Q: The target is the HipA N-terminal subdomain 1 domain-containing protein from Chryseobacterium.

Target sequence: MKTKEEQLKIYSAYLPYGLNFQITIGWDNSVIKLDSINCYPSERLILNNNPYYEAKKVKPILYPLDMLTQEIEHEGEKFIPLRKVLEEYHFDLTKMDEKYILSFKEALFEVDMSYKTAQMLLSWHFNIFQLPEDLYINKATLNQKSC

Starting minibinder: MRIPRRPGSLDPEDGRILAEAMRAVDVGGSDLDAIVQVLIVRVLRENKPRSAEEAERILREEIRNLPRELSEEEIERMIELARRIVRAYYERKQ

Predicted complex (target, then binder):
């Protein structure tokens, strides 16, 4: 359970990247694209407009960080996210073995993450704010079902 | 943007000391600054240097052997940053 300010921080970070969220109340498991965030004087944070959703009644759909080393599909492209991050830092992956790559993965979160890395992970909908499992929907286990 | 740190492979006390050292050095936000920080964590975990001098020596070699192209200016800048962080780290450990 997150405060309004924390929810604003989290959802606003993903706003440019087409984050999806799922309704968690009742039988309706619709998947909705985040389009706008409305901050009213009340304690409520409102996602989208007509229809709108209370942030506390939905969950963002995110990849857990363990998926950094697994193949994902994003916008029609299949790739391993950690490898793409390393390529963006101009590493020659042909000179890196798997143990070396994994050692970088573990260290990556023991330091302050660079803006470039954060943007990439946000764009792929990774759980970079490390929400507990009960506060988000695991994108990796969400089947190809539509809402 | 401040991303929450994940518990890592370093002893928790060593991780706290390293974080303090990095803040004291006022590390920049460039790609190379990020790589230096990651290399330091890796070297501390795997090589377990006994002194700032040993850590610096290992990091100079690691930086020069990074699997990417670096200019001499970039290498020197990374080595200097690594030196400052490890000296701050070992100073706090004693």
């Amino acid at each position: 359970m997150k405060t309004k300010e924390e929810q604003l921080k989290i959802y606003s970070a993903y706003l440019p990247y087409g984050l999806n969220f799922q309704i968690t109340i009742g039988w309706d498991n619709s998947v909705i694209k985040l389009d706008s965030i409305n901050c009213y004087p009340s304690e409520r944070l409102i996602l989208n407009n007509n229809p709108y959703y209370e942030a506390k009644k939905v969950k963002p759909i995110l990849y857990p960080l363990d998926m950094l080393t697994q193949e994902i599909e994003h916008e029609g492209e299949k790739f391993i996210p950690l490898r793409k991050v390393l390529e963006e830092y101009h590493f020659d992956l042909t000179k890196m073995d798997e143990k070396y790559i994994l050692s970088f993965k573990e260290a990556l979160f023991e330091v302050d993450m660079s803006y470039k890395t954060a943007q990439m992970l946000l764009s792929w909908h990774f759980n970079i704010f490390q929400l507990p499992e009960d506060l988000y929907i695991n994108k990796a286990t969400l089947n190809q079902k539509s809402c | 943007m401040r991303i929450p740190r994940r518990p890592g492979s370093l002893d928790p006390e060593d991780g706290r000391i390293l974080a303090e050292a990095m803040r004291a050095v006022d590390v920049g936000g460039s790609d190379l600054d990020a790589i230096v920080q990651v290399l330091i964590v890796r070297v501390l975990r795997e090589n377990k240097p006994r002194s700032a001098e040993e850590a610096e020596r290992i990091l100079r070699e690691e930086i020069r052997n990074l699997p990417r192209e670096l200019s001499e200016e970039e290498i020197e800048r990374m080595i200097e940053l690594a030196r400052r962080i490890v000296r701050a780290y070992y100073e706090r450990k004693q």

A: All structures and outcomes here are computed predictions, and none is confirmed by experiment.

Q: Claim: mutating binder glutamate 46 to isoleucine makes a better binder than the start. Agree or disagree?

A: Agree, it is predicted to bind better. Either side chain, on helix 2, only grazes target Ser103. Elsewhere, binder Leu10 gains packing against target Glu110, while binder Asp31 stops packing against target Lys116. These shifts don't clearly explain the gain. This mutant becomes the baseline, the design that further mutations build on and are compared with.

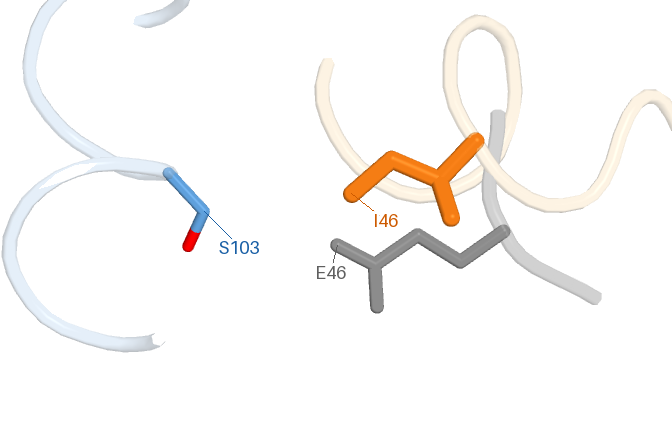
Glutamate 46 to isoleucine near target Ser103, with the old side chain gray, the new one orange and the target blue. The close-ups each come from a single predicted structure, whose polar contacts are dashed; some don't hold up in repeat predictions, and the text doesn't count them.

Q: Suppose arginine 23 to serine and arginine 42 to valine enter the binder together. What happens to binding?

A: It is predicted to weaken sharply. Binder Arg42, on helix 2, lies against target Tyr100, Ser103 and Phe104 and hydrogen bonds to Ser103. Valine keeps only the Ser103 packing. Binder Arg23, on helix 1, merely brushes target Asp112, so position 42 is the likelier cause, though the pair can't be separated.

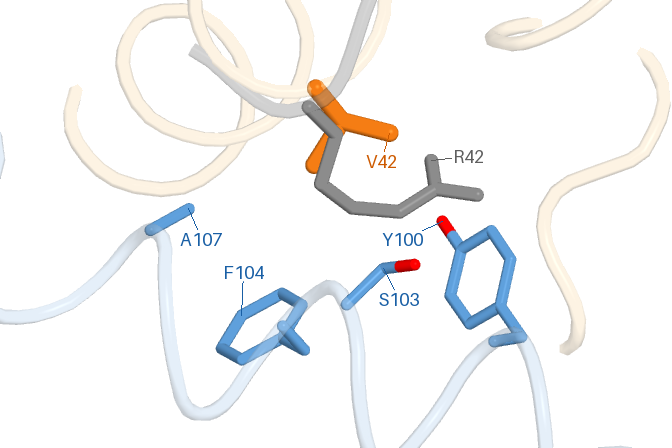
Arginine 42 to valine, with target Tyr100, Ser103, Phe104 and Ala107.

Q: Is the target bound less tightly after arginine 42 to methionine alone?

A: No, about equally tightly in the prediction. Methionine gives up the hydrogen bond but still reaches target Tyr100, Ser103 and Phe104. Binder Arg45 picks up a hydrogen bond to target Ser103 and loses its salt bridge to target Glu106. A long side chain covering the aromatic rings seems to matter more than positive charge. The baseline keeps arginine.

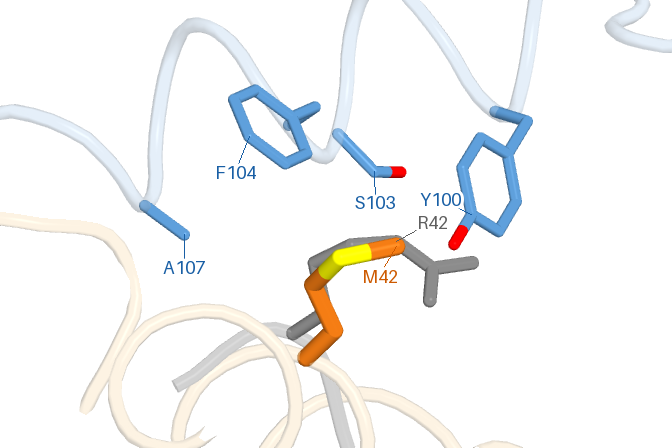
Arginine 42 to methionine, with target Tyr100, Ser103, Phe104 and Ala107.

Q: If leucine 66 to tyrosine goes into the binder, is the complex more or less stable?

A: Much less stable, as modelled. Binder Leu66 sits in a loop and rests on target Phe91. With tyrosine, the binder can't be placed reliably, so its new contacts are unknown. The larger, polar-tipped ring may not fit there.

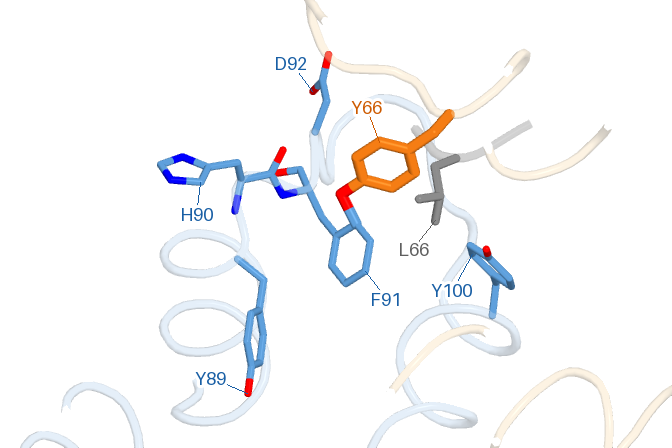
Leucine 66 to tyrosine, with target Tyr89, His90, Phe91, Asp92 and Tyr100.

Q: Claim: the proline 67 to phenylalanine mutant binds better than the baseline. Agree or disagree?

A: Disagree; predicted binding is about equal. In the same loop, binder Pro67 contacts target Phe91, Met96 and Tyr100, and its backbone hydrogen bonds to that of target Asp92. Phenylalanine settles against target His90 and Phe91 instead. Target Phe91 loses binder Leu66 but gains binder Leu39, so the changes may offset each other. Proline stays.

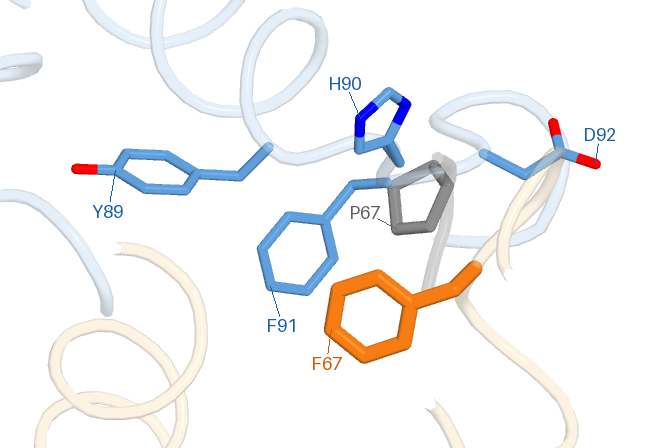
Proline 67 to phenylalanine, with the old binder laid onto the new pose beside target Tyr89, His90, Phe91 and Asp92.

Q: Suppose methionine 22 to glutamate is introduced. What happens to binding?

A: It is expected to improve. Binder Met22, on helix 1, leans on target Val111, whereas glutamate hardly reaches it. No new interaction appears, so the contacts leave the gain unexplained. Glu22 joins Ile46 in the baseline.

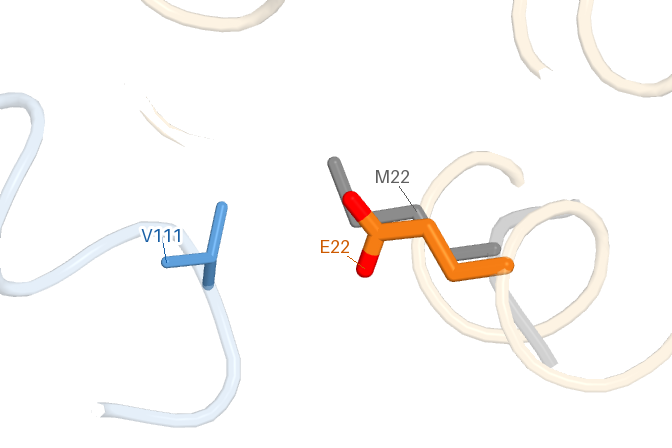
Methionine 22 to glutamate, with target Val111.

Q: Is the target bound less tightly after isoleucine 3 to tryptophan plus arginine 5 to tryptophan?

A: Yes, less tightly, by prediction. In the binder's N-terminal loop, Trp3 keeps isoleucine's contacts with target Met113 and Ile128 and adds Ala118. Binder Trp5, however, loses arginine's packing and salt bridge with target Glu110 and only skims target Gln130. Losing that charge pair is a plausible cause, but neither mutation is seen alone.

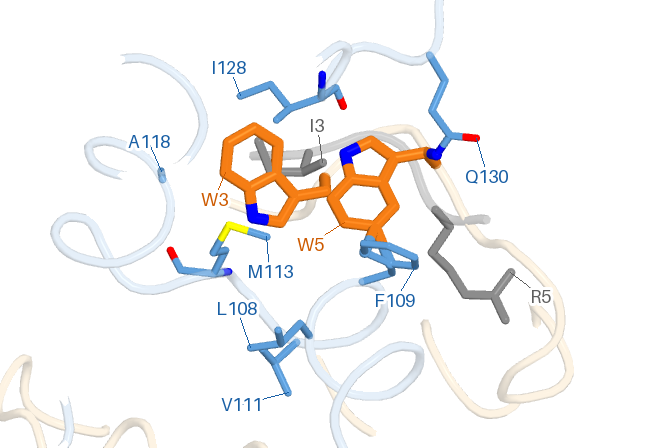
Isoleucine 3 and arginine 5 to tryptophan, with target residues including Phe109, Met113, Ala118, Ile128 and Gln130.

Q: If arginine 68 to tyrosine goes in, is the complex more or less stable?

A: The modelled complex is far less stable. Binder Arg68, a loop residue, hydrogen bonds to the backbone of target Tyr89 and lies against target His90. The mutant has no trustworthy bound arrangement, so there are no new contacts to interpret.

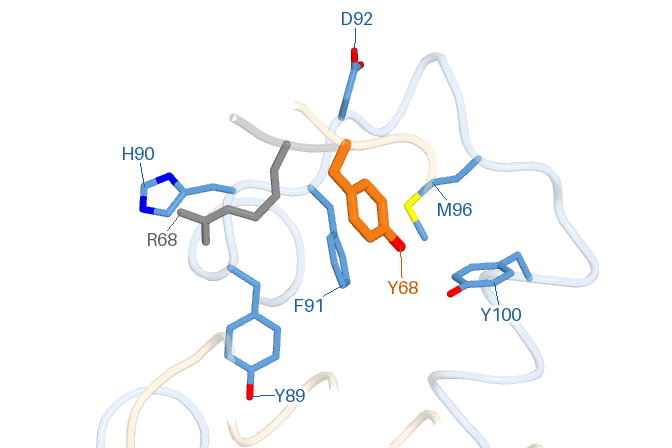
Arginine 68 to tyrosine, with target Tyr89, His90, Phe91, Asp92, Met96 and Tyr100.

Q: Claim: alanine 34 to tyrosine with valine 38 to leucine beats the baseline. Agree or disagree?

A: Agree, computed binding improves. Both sit on binder helix 2. Alanine scarcely reaches target Tyr89 and Ser114, while tyrosine packs against both, along with Val111, Met113 and Thr117. Valine contacts target Phe104, and leucine extends that to Ala107, Leu108 and Val111. Together, the larger side chains probably fill this mostly hydrophobic surface better. Both enter the baseline.

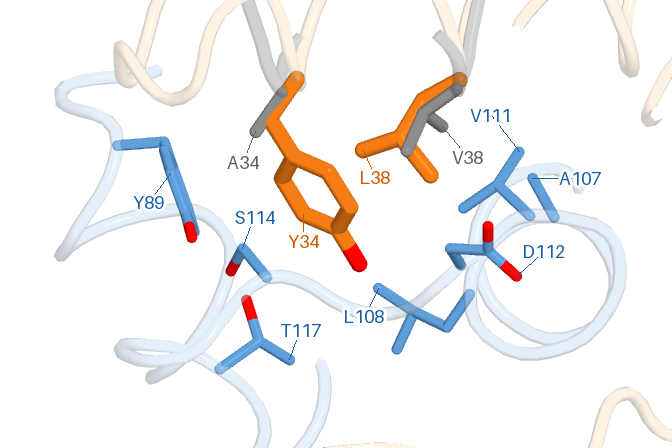
Alanine 34 to tyrosine and valine 38 to leucine, with target Tyr89, Ala107, Leu108, Val111, Asp112, Ser114 and Thr117.

Q: Suppose the binder takes asparagine 65 to tryptophan. What happens to binding?

A: It is predicted to weaken. Binder Asn65, on helix 3, has no lasting target contact, and tryptophan gains one with target Tyr100. Elsewhere, binder Arg5 loses its packing against target Val111, and binder Glu22 comes near target Asp112, where like charges may repel. Those costs could outweigh the added aromatic contact.

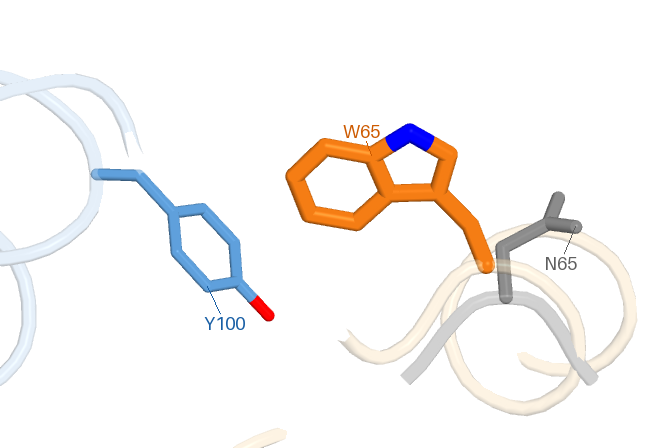
Asparagine 65 to tryptophan, with target Tyr100.

Q: Is the target bound less tightly after serine 9 to alanine and leucine 70 to tyrosine?

A: Yes, far less tightly, as computed. Both are binder loop positions. Ser9 and its neighbour Leu10 hydrogen bond through their backbones to target Glu110. The mutant loses both bonds, with alanine resting against target Glu106 and Glu110 instead. That loss may be responsible, but tyrosine at binder position 70 could also disturb the binder itself, although neither it nor leucine steadily touches the target.

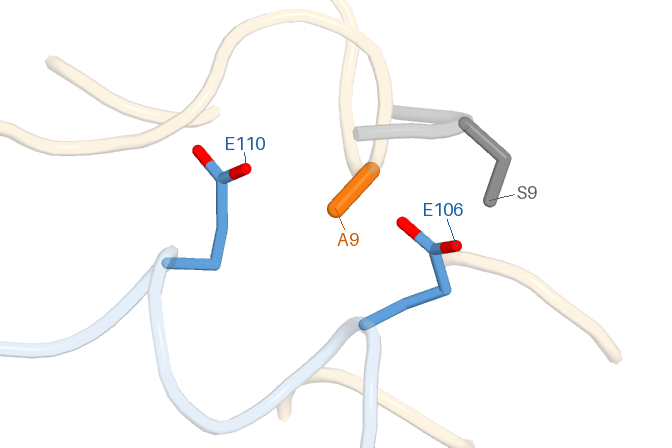
Serine 9 to alanine, with target Glu106 and Glu110.

Q: If glutamate 62 to aspartate and arginine 68 to serine go in, is the complex more or less stable?

A: Much less stable, the prediction says. Serine loses the hydrogen bond to target Tyr89 and only grazes His90. On binder helix 3, aspartate loses glutamate's faint contact with target Tyr100. Binder Pro67 also slips off target Phe91 and Tyr100 and meets Lys95, suggesting that the pair loosens this loop's hold.

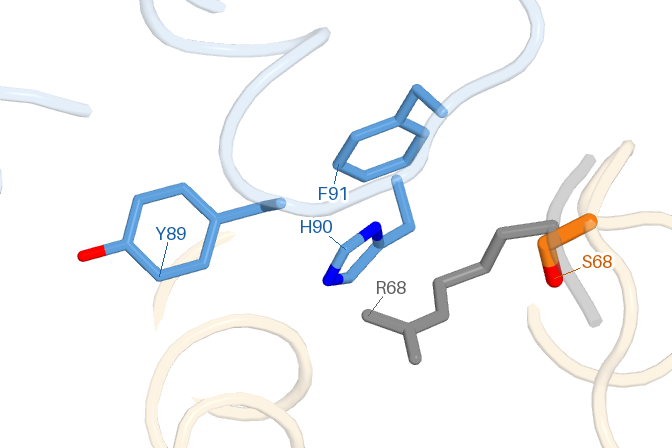
Arginine 68 to serine, with target Tyr89, His90 and Phe91.

Q: Claim: arginine 68 to tyrosine improves the baseline now that it carries Tyr34 and Leu38. Agree or disagree?

A: Disagree; it is predicted to bind worse. This time tyrosine keeps a hydrogen bond to the backbone of target Tyr89 and packs against target Tyr89, His90 and Phe91. These broader contacts don't explain the decline. Arginine's charge or flexibility may matter.

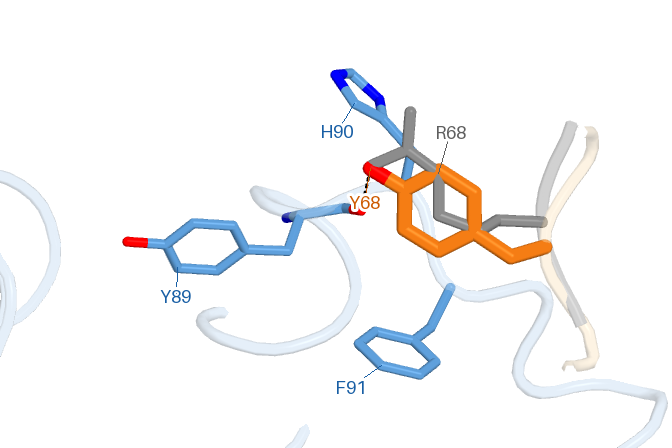
Arginine 68 to tyrosine, with target Tyr89, His90 and Phe91.

Q: Suppose arginine 23 to lysine is introduced. What happens to binding?

A: Little change is expected. On this baseline, neither residue makes a persistent target contact, and the swap preserves positive charge. The binder keeps Arg23.

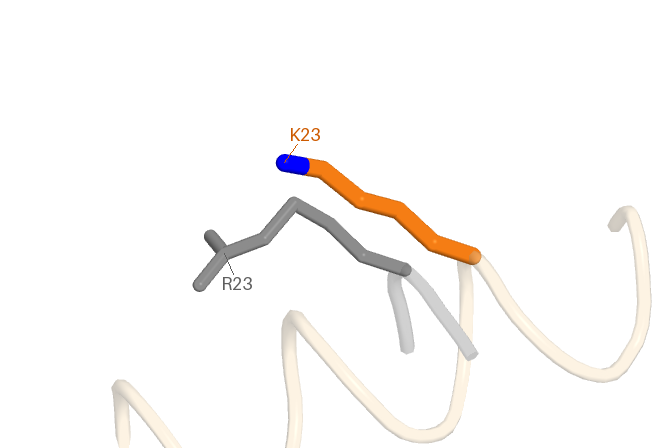
Arginine 23 to lysine, with no target residue close enough to draw.

Q: Is the target bound less tightly after tyrosine 34 to valine?

A: No, about as tightly in the model. Valine keeps target Tyr89 but gives up Val111, Met113, Ser114 and Thr117, so the ring's wider reach appears dispensable. That hints that binder Leu38 supplies much of the earlier joint gain, though leucine is never seen alongside the original alanine. Tyr34 stays in the baseline.

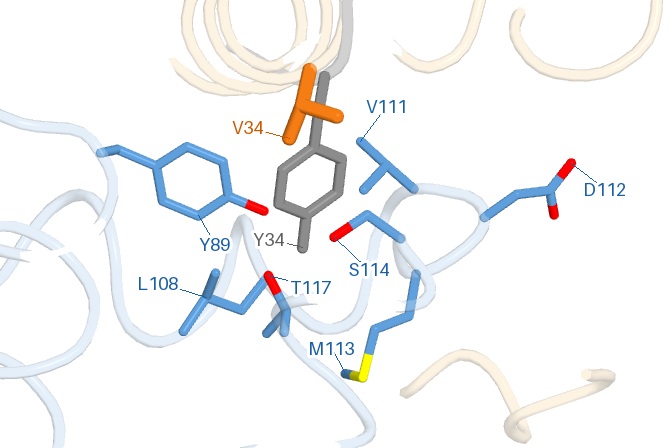
Tyrosine 34 to valine, with target residues including Tyr89, Val111, Met113, Ser114 and Thr117.

Q: If arginine 42 to glutamate goes in, is the complex more or less stable?

A: Less stable, as predicted. Glutamate still hydrogen bonds to target Ser103, and adds a bond to the target's Phe104 backbone and contact with Ala107. But it stops packing against target Tyr100 and Phe104, just as valine does, whereas the tolerated methionine covers both. This again points to packing. Binder Arg5 also loses its salt bridge to target Asp112.

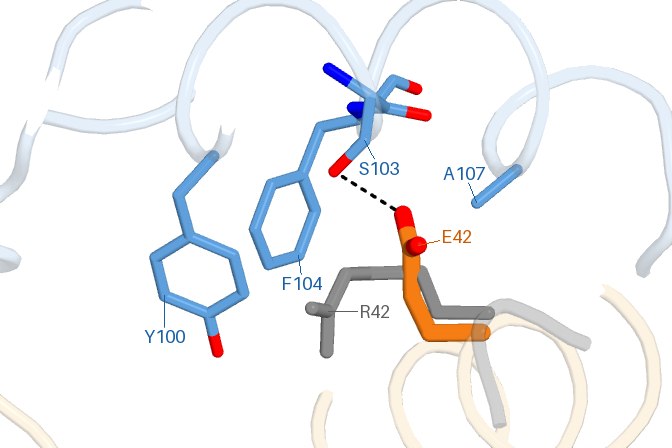
Arginine 42 to glutamate, with target Tyr100, Ser103, Phe104 and Ala107.

Q: Claim: the arginine 68 to asparagine mutant outdoes the baseline. Agree or disagree?

A: Disagree; modelled binding is worse. Asparagine keeps arginine's contacts with target Tyr89 and His90 and adds a hydrogen bond to the His90 backbone, but binder Pro67 loses target Tyr100. As with tyrosine, bonding to the backbone seems insufficient to replace the long, positively charged side chain.

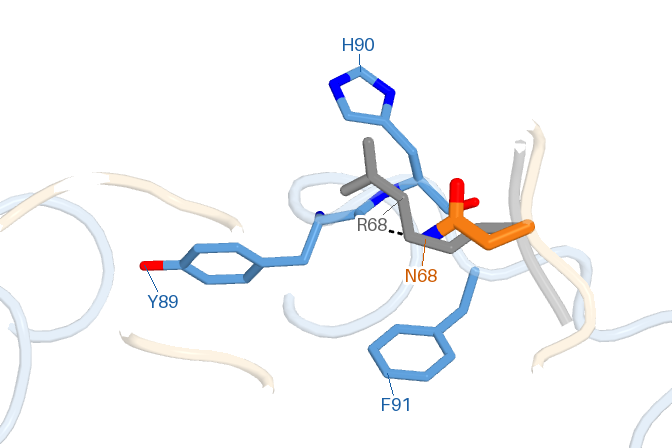
Arginine 68 to asparagine, with target Tyr89, His90 and Phe91.

Q: Which design comes out best overall?

A: The one carrying methionine 22 to glutamate, alanine 34 to tyrosine, valine 38 to leucine and glutamate 46 to isoleucine. It is predicted to bind far better than the start, with a confidently modelled interface.

Final sequence: MRIPRRPGSLDPEDGRILAEAERAVDVGGSDLDYIVQLLIVRVLRINKPRSAEEAERILREEIRNLPRELSEEEIERMIELARRIVRAYYERKQ

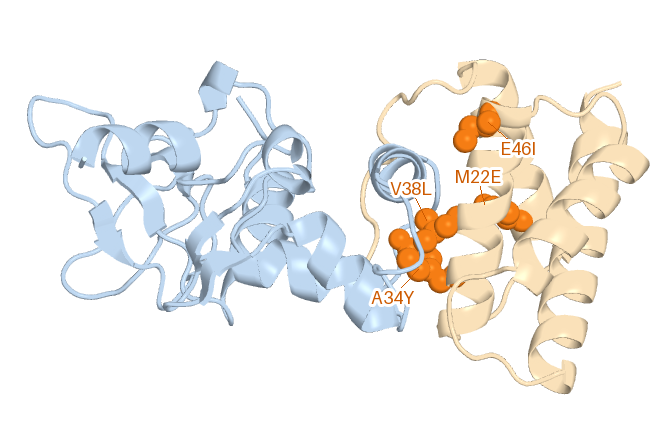
The whole final complex, with the target pale blue, the binder pale orange and side chains that differ from the start as orange spheres.

Q: What does this target want from a binder?

A: The predictions favor a helix that covers the target's hydrophobic surface around Phe104, Ala107, Leu108 and Val111. On the binder, that means leucine at 38, tyrosine or valine at 34, and a long arginine or methionine at 42 to reach target Tyr100 and Phe104. They also favor binder Glu22 and Ile46 at the rim, for unclear reasons.

Binder loops complete the interface. At the N-terminus, hydrophobic Ile3 meets target Met113 and Ile128, positive Arg5 pairs with target Asp112, and the backbones of Ser9 and Leu10 bond to target Glu110. Binder Leu66, Pro67 and Arg68 hold the target stretch from Tyr89 to Asp92. Phenylalanine is tolerated at 67, but every mutant lacking Arg68 fares worse.

The predictions argue against short or acidic residues at binder position 42, tryptophan at 65, tyrosine at 66, and changes that disrupt the N-terminal loop's polar contacts. Added contacts alone do not reliably improve predicted binding.